# Side-chain preferences of a minibinder against a bacterial thioredoxin domain-containing protein

The starting design is a helical minibinder of 82 residues, and the calculation cannot settle on how it sits against its target, a bacterial thioredoxin domain-containing protein. All structures and binding effects described here are model predictions, and experiments might show otherwise.

Target sequence: MNNSLDIKDVTTFYEEDKHLIFGYTPTCGTCKVSERMLDIANEILQLPLLKIDLNFYPQFCKDMQIMSTPILLLMNKDKEVKRIYAFKSVTDLLENLK

Starting design: SREAMGMLVFNILASQIVLAKAAGDYELADRKKDALANFFKKHGITLKTVYKWAKNFKLPSKEEREAHIEVGLEVLEKVENQ

Folding the sequences together gives this model.
Amino acid sequence: MNNSLDIKDVTTFYEEDKHLIFGYTPTCGTCKVSERMLDIANEILQLPLLKIDLNFYPQFCKDMQIMSTPILLLMNKDKEVKRIYAFKSVTDLLENLK
Amino acid sequence: SREAMGMLVFNILASQIVLAKAAGDYELADRKKDALANFFKKHGITLKTVYKWAKNFKLPSKEEREAHIEVGLEVLEKVENQ
């Protein structure tokens, strides 16, 4: 199955009231652990989730003012609702994403 | 922002289309072209926007950037040939 393509049609970002973007890079030491925490939390939340390698999207990083990886963006359609850089625990993620 | 999200959506789909074609999965490529066409139509995407968004995709070679432009132009033509 597709890795970053496991989500619905990518155009759903423009139409979903609530969806997640997880930004990472291959050289990010904590991104794997953060991704696992996110996957566990999303088993419960069942939100559309897009995982992107930010190395390919430098202008997106600039436009969104992304400062580091990992990053999790909670979106309502094309608007950012919340931003998480510190992946403390699955419980903390669930609380911040409700 | 809307512009940042549109640029992300376009370049992700364009990359997926290029990769599907390279893998010989033309049915998947066609499905993704249809999704991109619906996106272009719904949001009034123009030739100028395609060039702008393709130019802002980095790390692929010049050839890959040109492939994104080609995908964008192909999809715009599909929209216009209704």
């Amino acid at each position: 199955m597709n890795n970053s393509l496991d989500i619905k049609d990518v155009t759903t970002f423009y139409e979903e009231d609530k969806h997640l973007i997880f930004g990472y890079t291959p050289t990010c030491g904590t991104c794997k652990v953060s991704e696992r925490m996110l996957d566990i939390a999303n088993e419960i939340l069942q939100l559309p989730l897009l995982k992107i390698d930010l190395n390919f999207y430098p202008q997106f990083c600039k436009d969104m003012q992304i400062m580091s990886t990992p990053i999790l963006l909670l979106m309502n359609k094309d608007k950012e609702v919340k931003r998480i850089y510190a992946f403390k625990s699955v419980t903390d993620l669930l609380e911040n994403l409700k | 922002s809307r512009e940042a999200m549109g640029m992300l959506v376009f370049n992700i789909l364009a990359s997926q289309i290029v990769l599907a074609k390279a893998a010989g999965d033309y049915e998947l490529a066609d499905r993704k072209k249809d999704a991109l066409a619906n996106f272009f139509k719904k949001h009034g995407i123009t030739l100028k926007t395609v060039y702008k968004w393709a130019k802002n995709f980095k790390l692929p070679s010049k050839e890959e950037r040109e492939a994104h432009i080609e995908v964008g132009l192909e999809v715009l033509e599909k929209v216009e040939n209704q």

Each candidate makes two swaps in the binder and is compared with the running best, initially the starting design. Because the swaps come in pairs, an outcome belongs to both.

## The binder's helices

The first candidate, V9M with Q16I, is disfavored by the calculation. In the first helix, a branched side chain becomes long and flexible and a polar one becomes hydrophobic. Neither design has a reliable placement, so contacts cannot explain the difference.

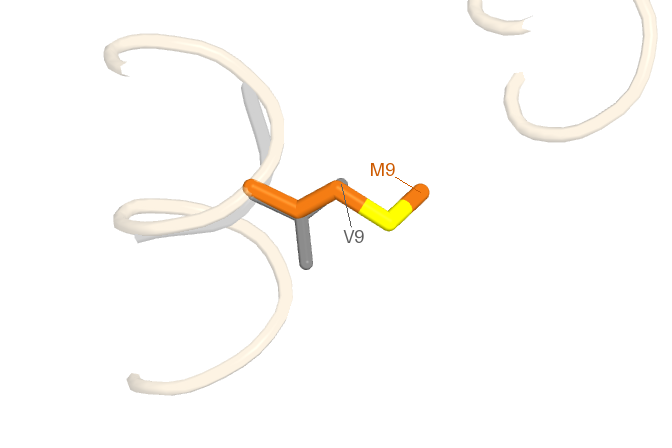
V9M, with the old binder laid onto the new pose and no target residue near enough to draw; close-ups show old side chains in gray, new ones in orange and target residues in blue. Dashes in these pictures mark polar contacts in a single prediction; the discussion ignores those that don't recur across predictions.

M7A with L13N is disfavored as well. Both swaps take hydrophobic surface from the first helix, and the binding mode remains unresolved.

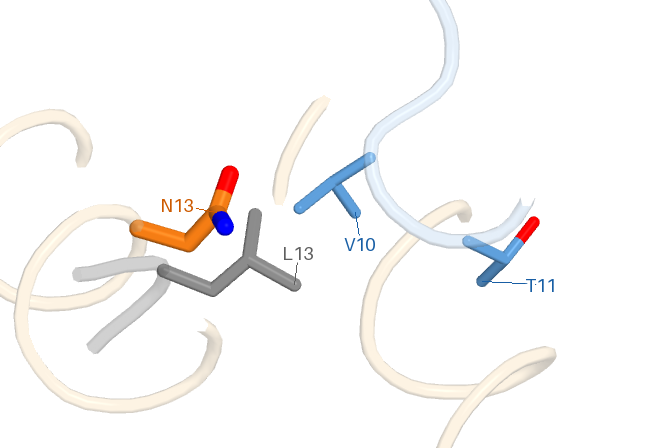
L13N beside target Val10 and Thr11.

The calculation prefers the starting design to R2H with L8I. Histidine largely gives up arginine's charge, and isoleucine suits a helix somewhat less than leucine, but without a trustworthy pose these are only possible causes.

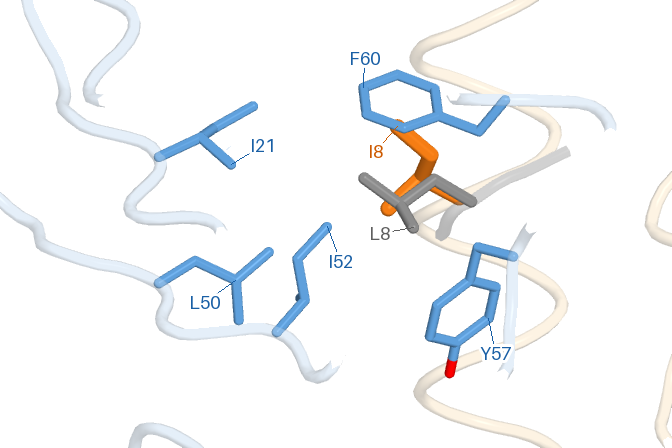
L8I with target Ile21, Leu50, Ile52, Tyr57 and Phe60.

Pairing I12E with F39Y is also disfavored. It adds a charge to the first helix and a hydroxyl to the second, and no dependable interface emerges.

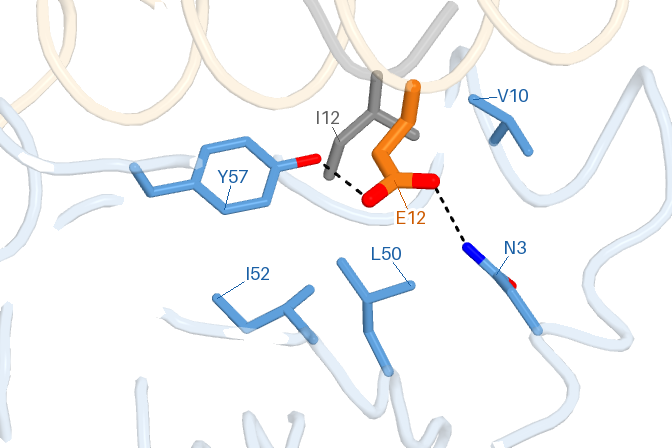
I12E with target Asn3, Val10, Leu50, Ile52 and Tyr57.

A35D with N56E is disfavored too. Acidic groups enter the second and third helices, and the binder's position stays uncertain.

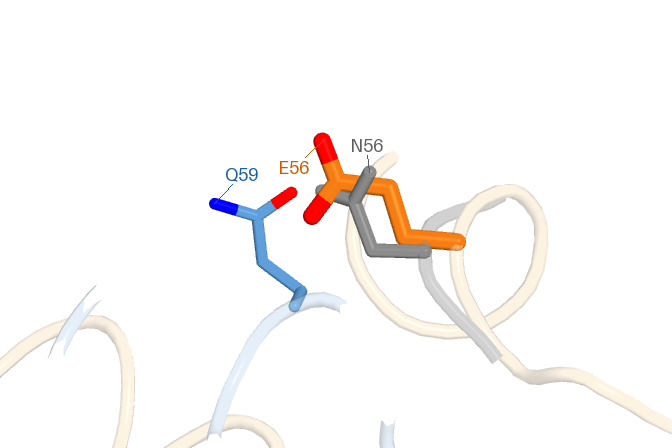
N56E near target Gln59.

## The aromatic patch and its borders

L13A with F57L is favored by the calculation and becomes the running best. The binder now takes a definite position, with Leu57 of its third helix resting against target Phe56 and Tyr57, and its Ala13 grazing target Val10. Both side chains are smaller than before, so the loss of bulk may let the helices settle onto the target.

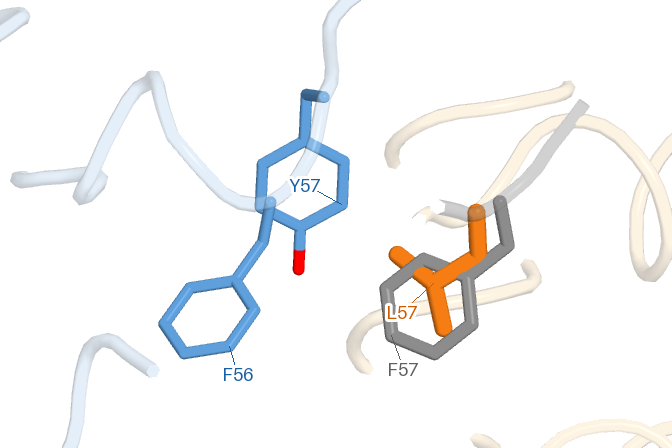
F57L beside target Phe56 and Tyr57.

M7R with Q16I is strongly disfavored. Binder Met7 had lain against target Gln59 and Phe60, while binder Gln16 only brushed target Val10. The candidate loses its defined pose, perhaps because arginine's bulky charged tip fits poorly here, though Q16I may be equally responsible.

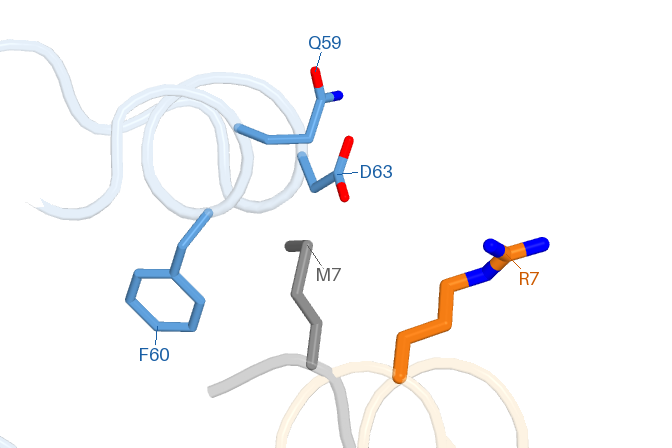
M7R laid onto the earlier design's pose, with target Gln59, Phe60 and Asp63.

The calculation disfavors A4G with V9A. In the running best, binder Ala4 meets target Phe60 and Met64, and binder Val9 fits against target Val10, Thr11 and Tyr14. Trimming both removes nonpolar surface, and glycine tends to loosen a helix, which could explain why the placement becomes uncertain.

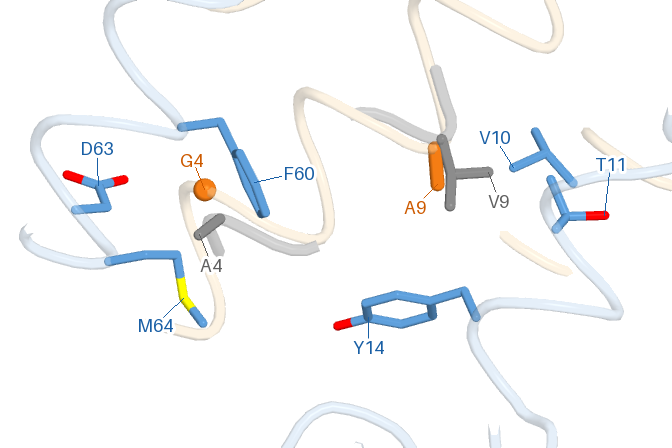
V9A and A4G with target Val10, Thr11, Tyr14, Phe60, Asp63 and Met64.

K42P with L57A is disfavored by a wide margin. The swaps remove the salt bridge from binder Lys42 to target Glu15 and the leucine that covered target Phe56 and Tyr57. Proline may also distort the second helix, and no reliable pose survives.

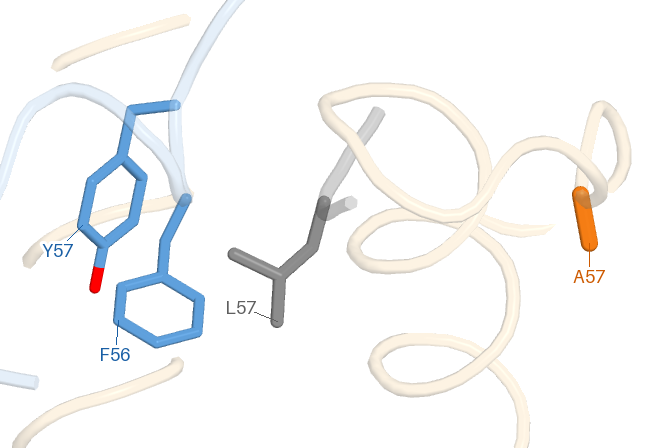
L57A laid onto the earlier design's pose, with target Phe56 and Tyr57.

## Around target Asp9, Tyr57 and Asp63

The calculation strongly favors M7K with A35R, and this candidate becomes the running best. Binder Lys7 trades methionine's contacts with target Gln59 and Phe60 for a salt bridge to target Asp63. Binder Arg35 lies against target Asp9, where alanine had only skimmed that residue and Thr11. Both swaps thus bring positive charge toward acidic groups, although the earlier M7R candidate suggests that charge alone is insufficient at position 7.

The first helix also changes partners. Binder Met5 gains target Phe60, and binder Asn11 and Ile12 gain target Tyr57, while binder Ala4 leaves target Phe60 and Met64, and Ile12 leaves target Leu50. This rearrangement may contribute to the gain.

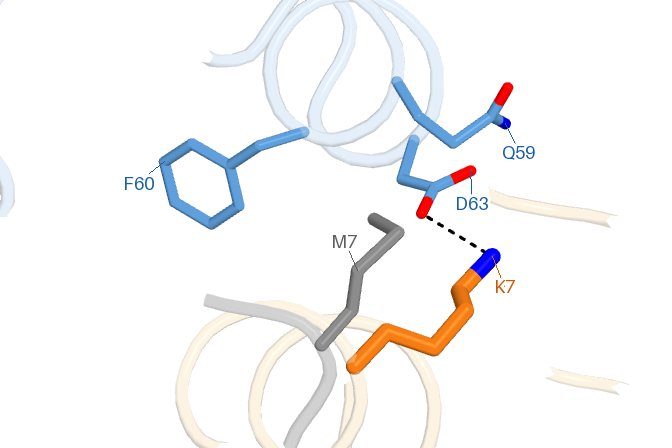
M7K with target Gln59, Phe60 and Asp63.

N11D with A13L is disfavored. Binder Asp11 still meets target Tyr57, but puts a negative charge against an aromatic ring, and the restored Leu13 offers only a glancing contact with target Thr11 in place of Val10. Elsewhere, binder Lys58 approaches the like charge of target Lys62, and binder Ser15 loses target Met1. Any of these changes could carry the cost.

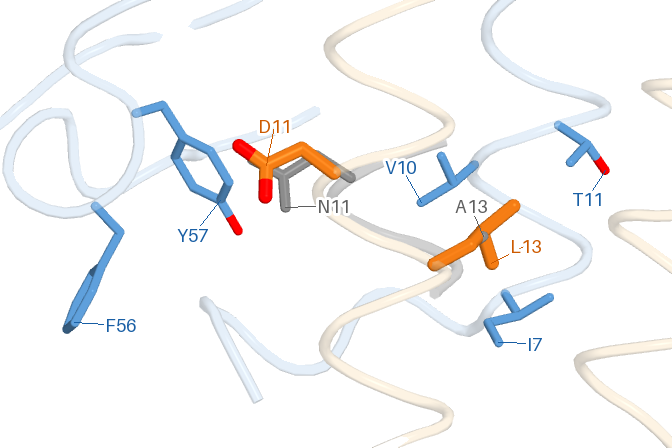
N11D and A13L with target Ile7, Val10, Thr11, Phe56 and Tyr57.

R35E with L57F is heavily disfavored. Binder Arg35 had rested on target Asp9, which a glutamate would be expected to repel. Binder Leu57 by now makes only marginal contact with target Gln59, and with both residues replaced the calculation no longer places the binder reliably.

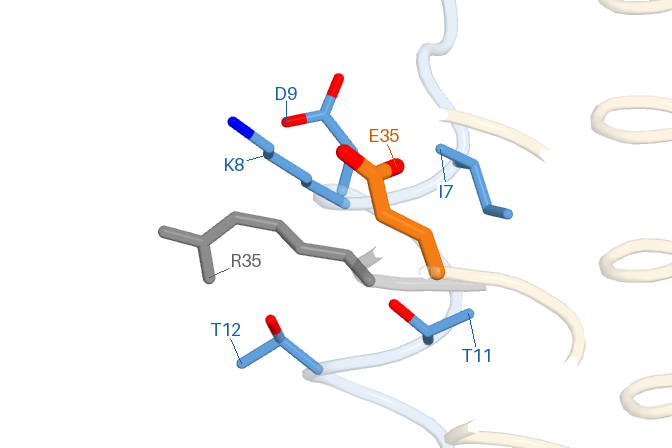
R35E with target Ile7, Lys8, Asp9, Thr11 and Thr12.

S15Y with L57F likewise falls far behind in the calculation. Binder Tyr15 touches target Met1 just as serine did, while Phe57 gives up leucine's faint contact with target Gln59. The contacts say little about so large a loss. Phenylalanine at 57 is common to this candidate and the previous one, which casts suspicion on it without isolating it.

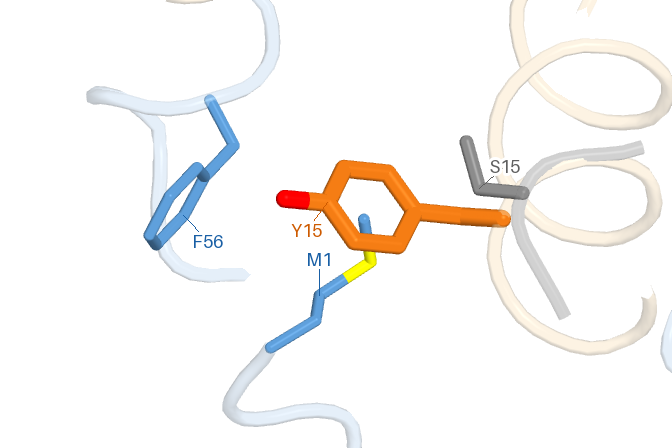
S15Y with target Met1 and Phe56.

## The flanks at target Tyr14 and Phe56

V9L with F39K is disfavored by the calculation. Binder Leu9 keeps valine's partners, target Val10, Thr11 and Tyr14. Binder Lys39 stays against target Thr11, adding a hydrogen bond to its backbone and a salt bridge to target Glu15, but loses phenylalanine's contact with target Tyr14.

Other contacts appear, from binder Arg2 to target Asp78 and from binder Lys32 to target Ile7, and binder Arg35 moves from target Asp9 to Lys8. The new polar bonds may be worth less than the aromatic packing they replace, since polar groups must shed water to form them.

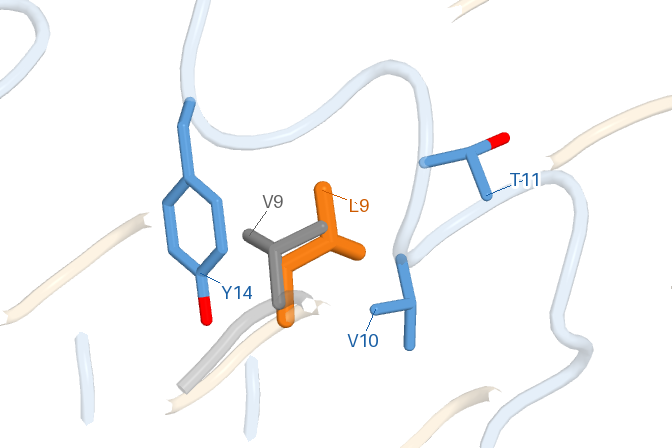
V9L with target Val10, Thr11 and Tyr14.

N11Q with L19R is favored, and takes over as the running best. Binder Gln11 keeps asparagine's contact with target Tyr57 and, being one carbon longer, reaches the backbone of target Phe56 with a hydrogen bond. Binder Arg19 has no lasting partner, whereas leucine had touched target Met1, a contact that binder Ser15 also loses. The hydrogen bond is a plausible source of the gain, though arginine may also suit an exposed position.

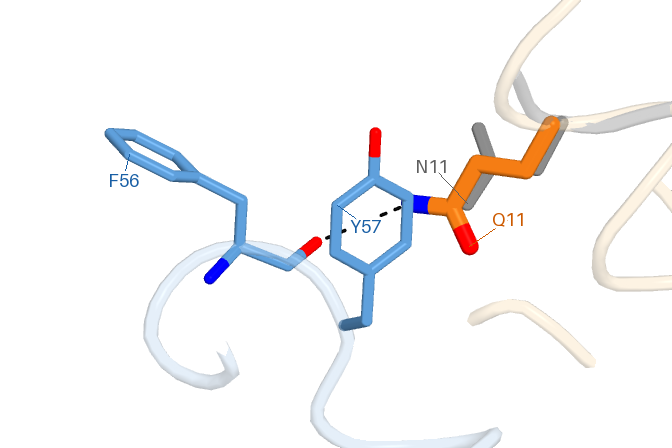
N11Q with target Phe56 and Tyr57.

The calculation disfavors G6R with K7M. Binder Arg6 lies against target Tyr14 and hydrogen-bonds to it, where glycine hardly reached. Binder Met7, however, abandons the salt bridge to target Asp63 for a contact with target Gln59. The lost charge pair seems to outweigh the new bond.

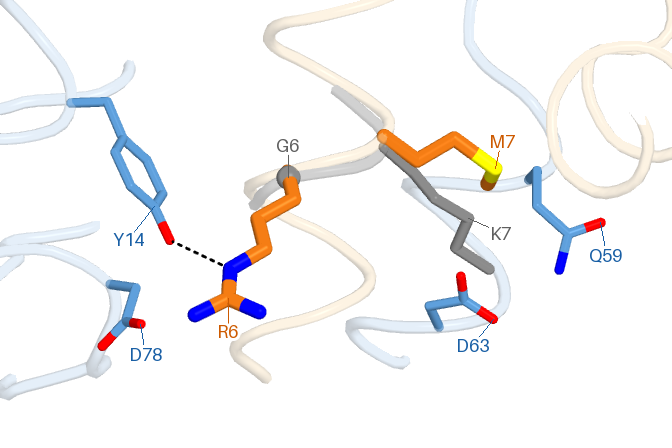
K7M and G6R with target Tyr14, Gln59, Asp63 and Asp78.

G6I with I12F is sharply disfavored. Binder Ile6 loses even glycine's slight contact with target Tyr14. Binder Phe12 keeps target Val10 but exchanges Tyr57 for Leu50 and Ile52, and binder Lys58 now meets target Pro58. The added bulk may push the first helix away from its preferred seat on target Tyr57.

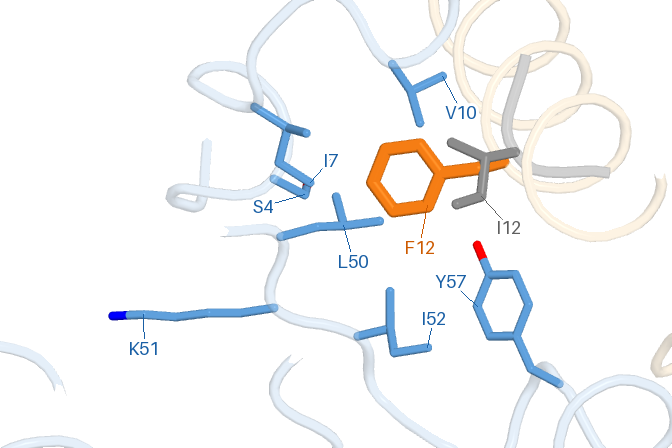
I12F with target Ser4, Ile7, Val10, Leu50, Lys51, Ile52 and Tyr57.

Q11L with K42S is strongly disfavored by the calculation. Binder Leu11 still lies against target Tyr57, but its side chain cannot hydrogen-bond to the backbone of target Phe56. Binder Ser42 is short and uncharged, and loses lysine's contact with target Glu15. Removing both polar contacts probably accounts for the drop.

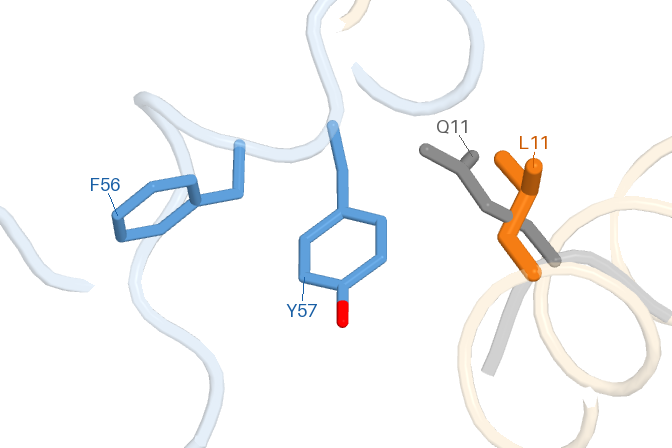
Q11L with target Phe56 and Tyr57.

## The interface as a whole

The best design overall is the candidate that introduced N11Q and L19R, which also carries L13A, F57L, M7K and A35R. The calculation favors it far above the starting design and predicts its interface with confidence.

Final design: SREAMGKLVFQIAASQIVRAKAAGDYELADRKKDRLANFFKKHGITLKTVYKWAKNLKLPSKEEREAHIEVGLEVLEKVENQ

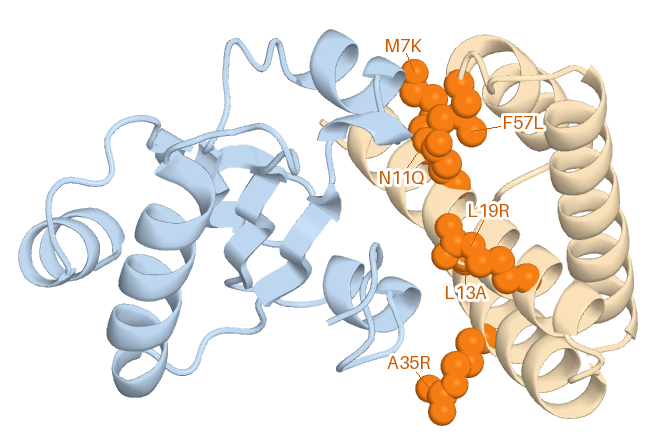
The final complex, with the target in pale blue, the binder in pale orange and side chains that differ from the start as orange spheres.

The predictions favor a nonpolar center supplied by the binder's first helix. Met5 meets target Tyr14, Ile21 and Met75, Leu8 meets target Ile52, Tyr57 and Phe60, Val9 meets target Val10, Thr11 and Tyr14, and Ile12 meets target Val10 and Tyr57. From the second helix, Phe39 adds an aromatic ring against target Thr11 and Tyr14.

Around this center, the predictions favor polar side chains of suitable reach: lysine at 7 for target Asp63, glutamine at 11 for the backbone of target Phe56, arginine at 35 for target Asp9, and lysine at 42 for target Glu15. Binder His43 also hydrogen-bonds to that glutamate, and binder Ser1 and Arg2 engage target Asp78. Alanine at 13 and leucine at 57 accompany the first defined pose, although neither is a main contact in the final one.

With the caution that no swap is tested alone, the predictions argue against acidic residues at binder positions 11, 12 and 35, large side chains at 6, phenylalanine at 12 or 57, and replacing Val9, Phe39 or Lys42. They favor keeping the nonpolar center's shape while bringing basic groups to the acidic residues at its rim.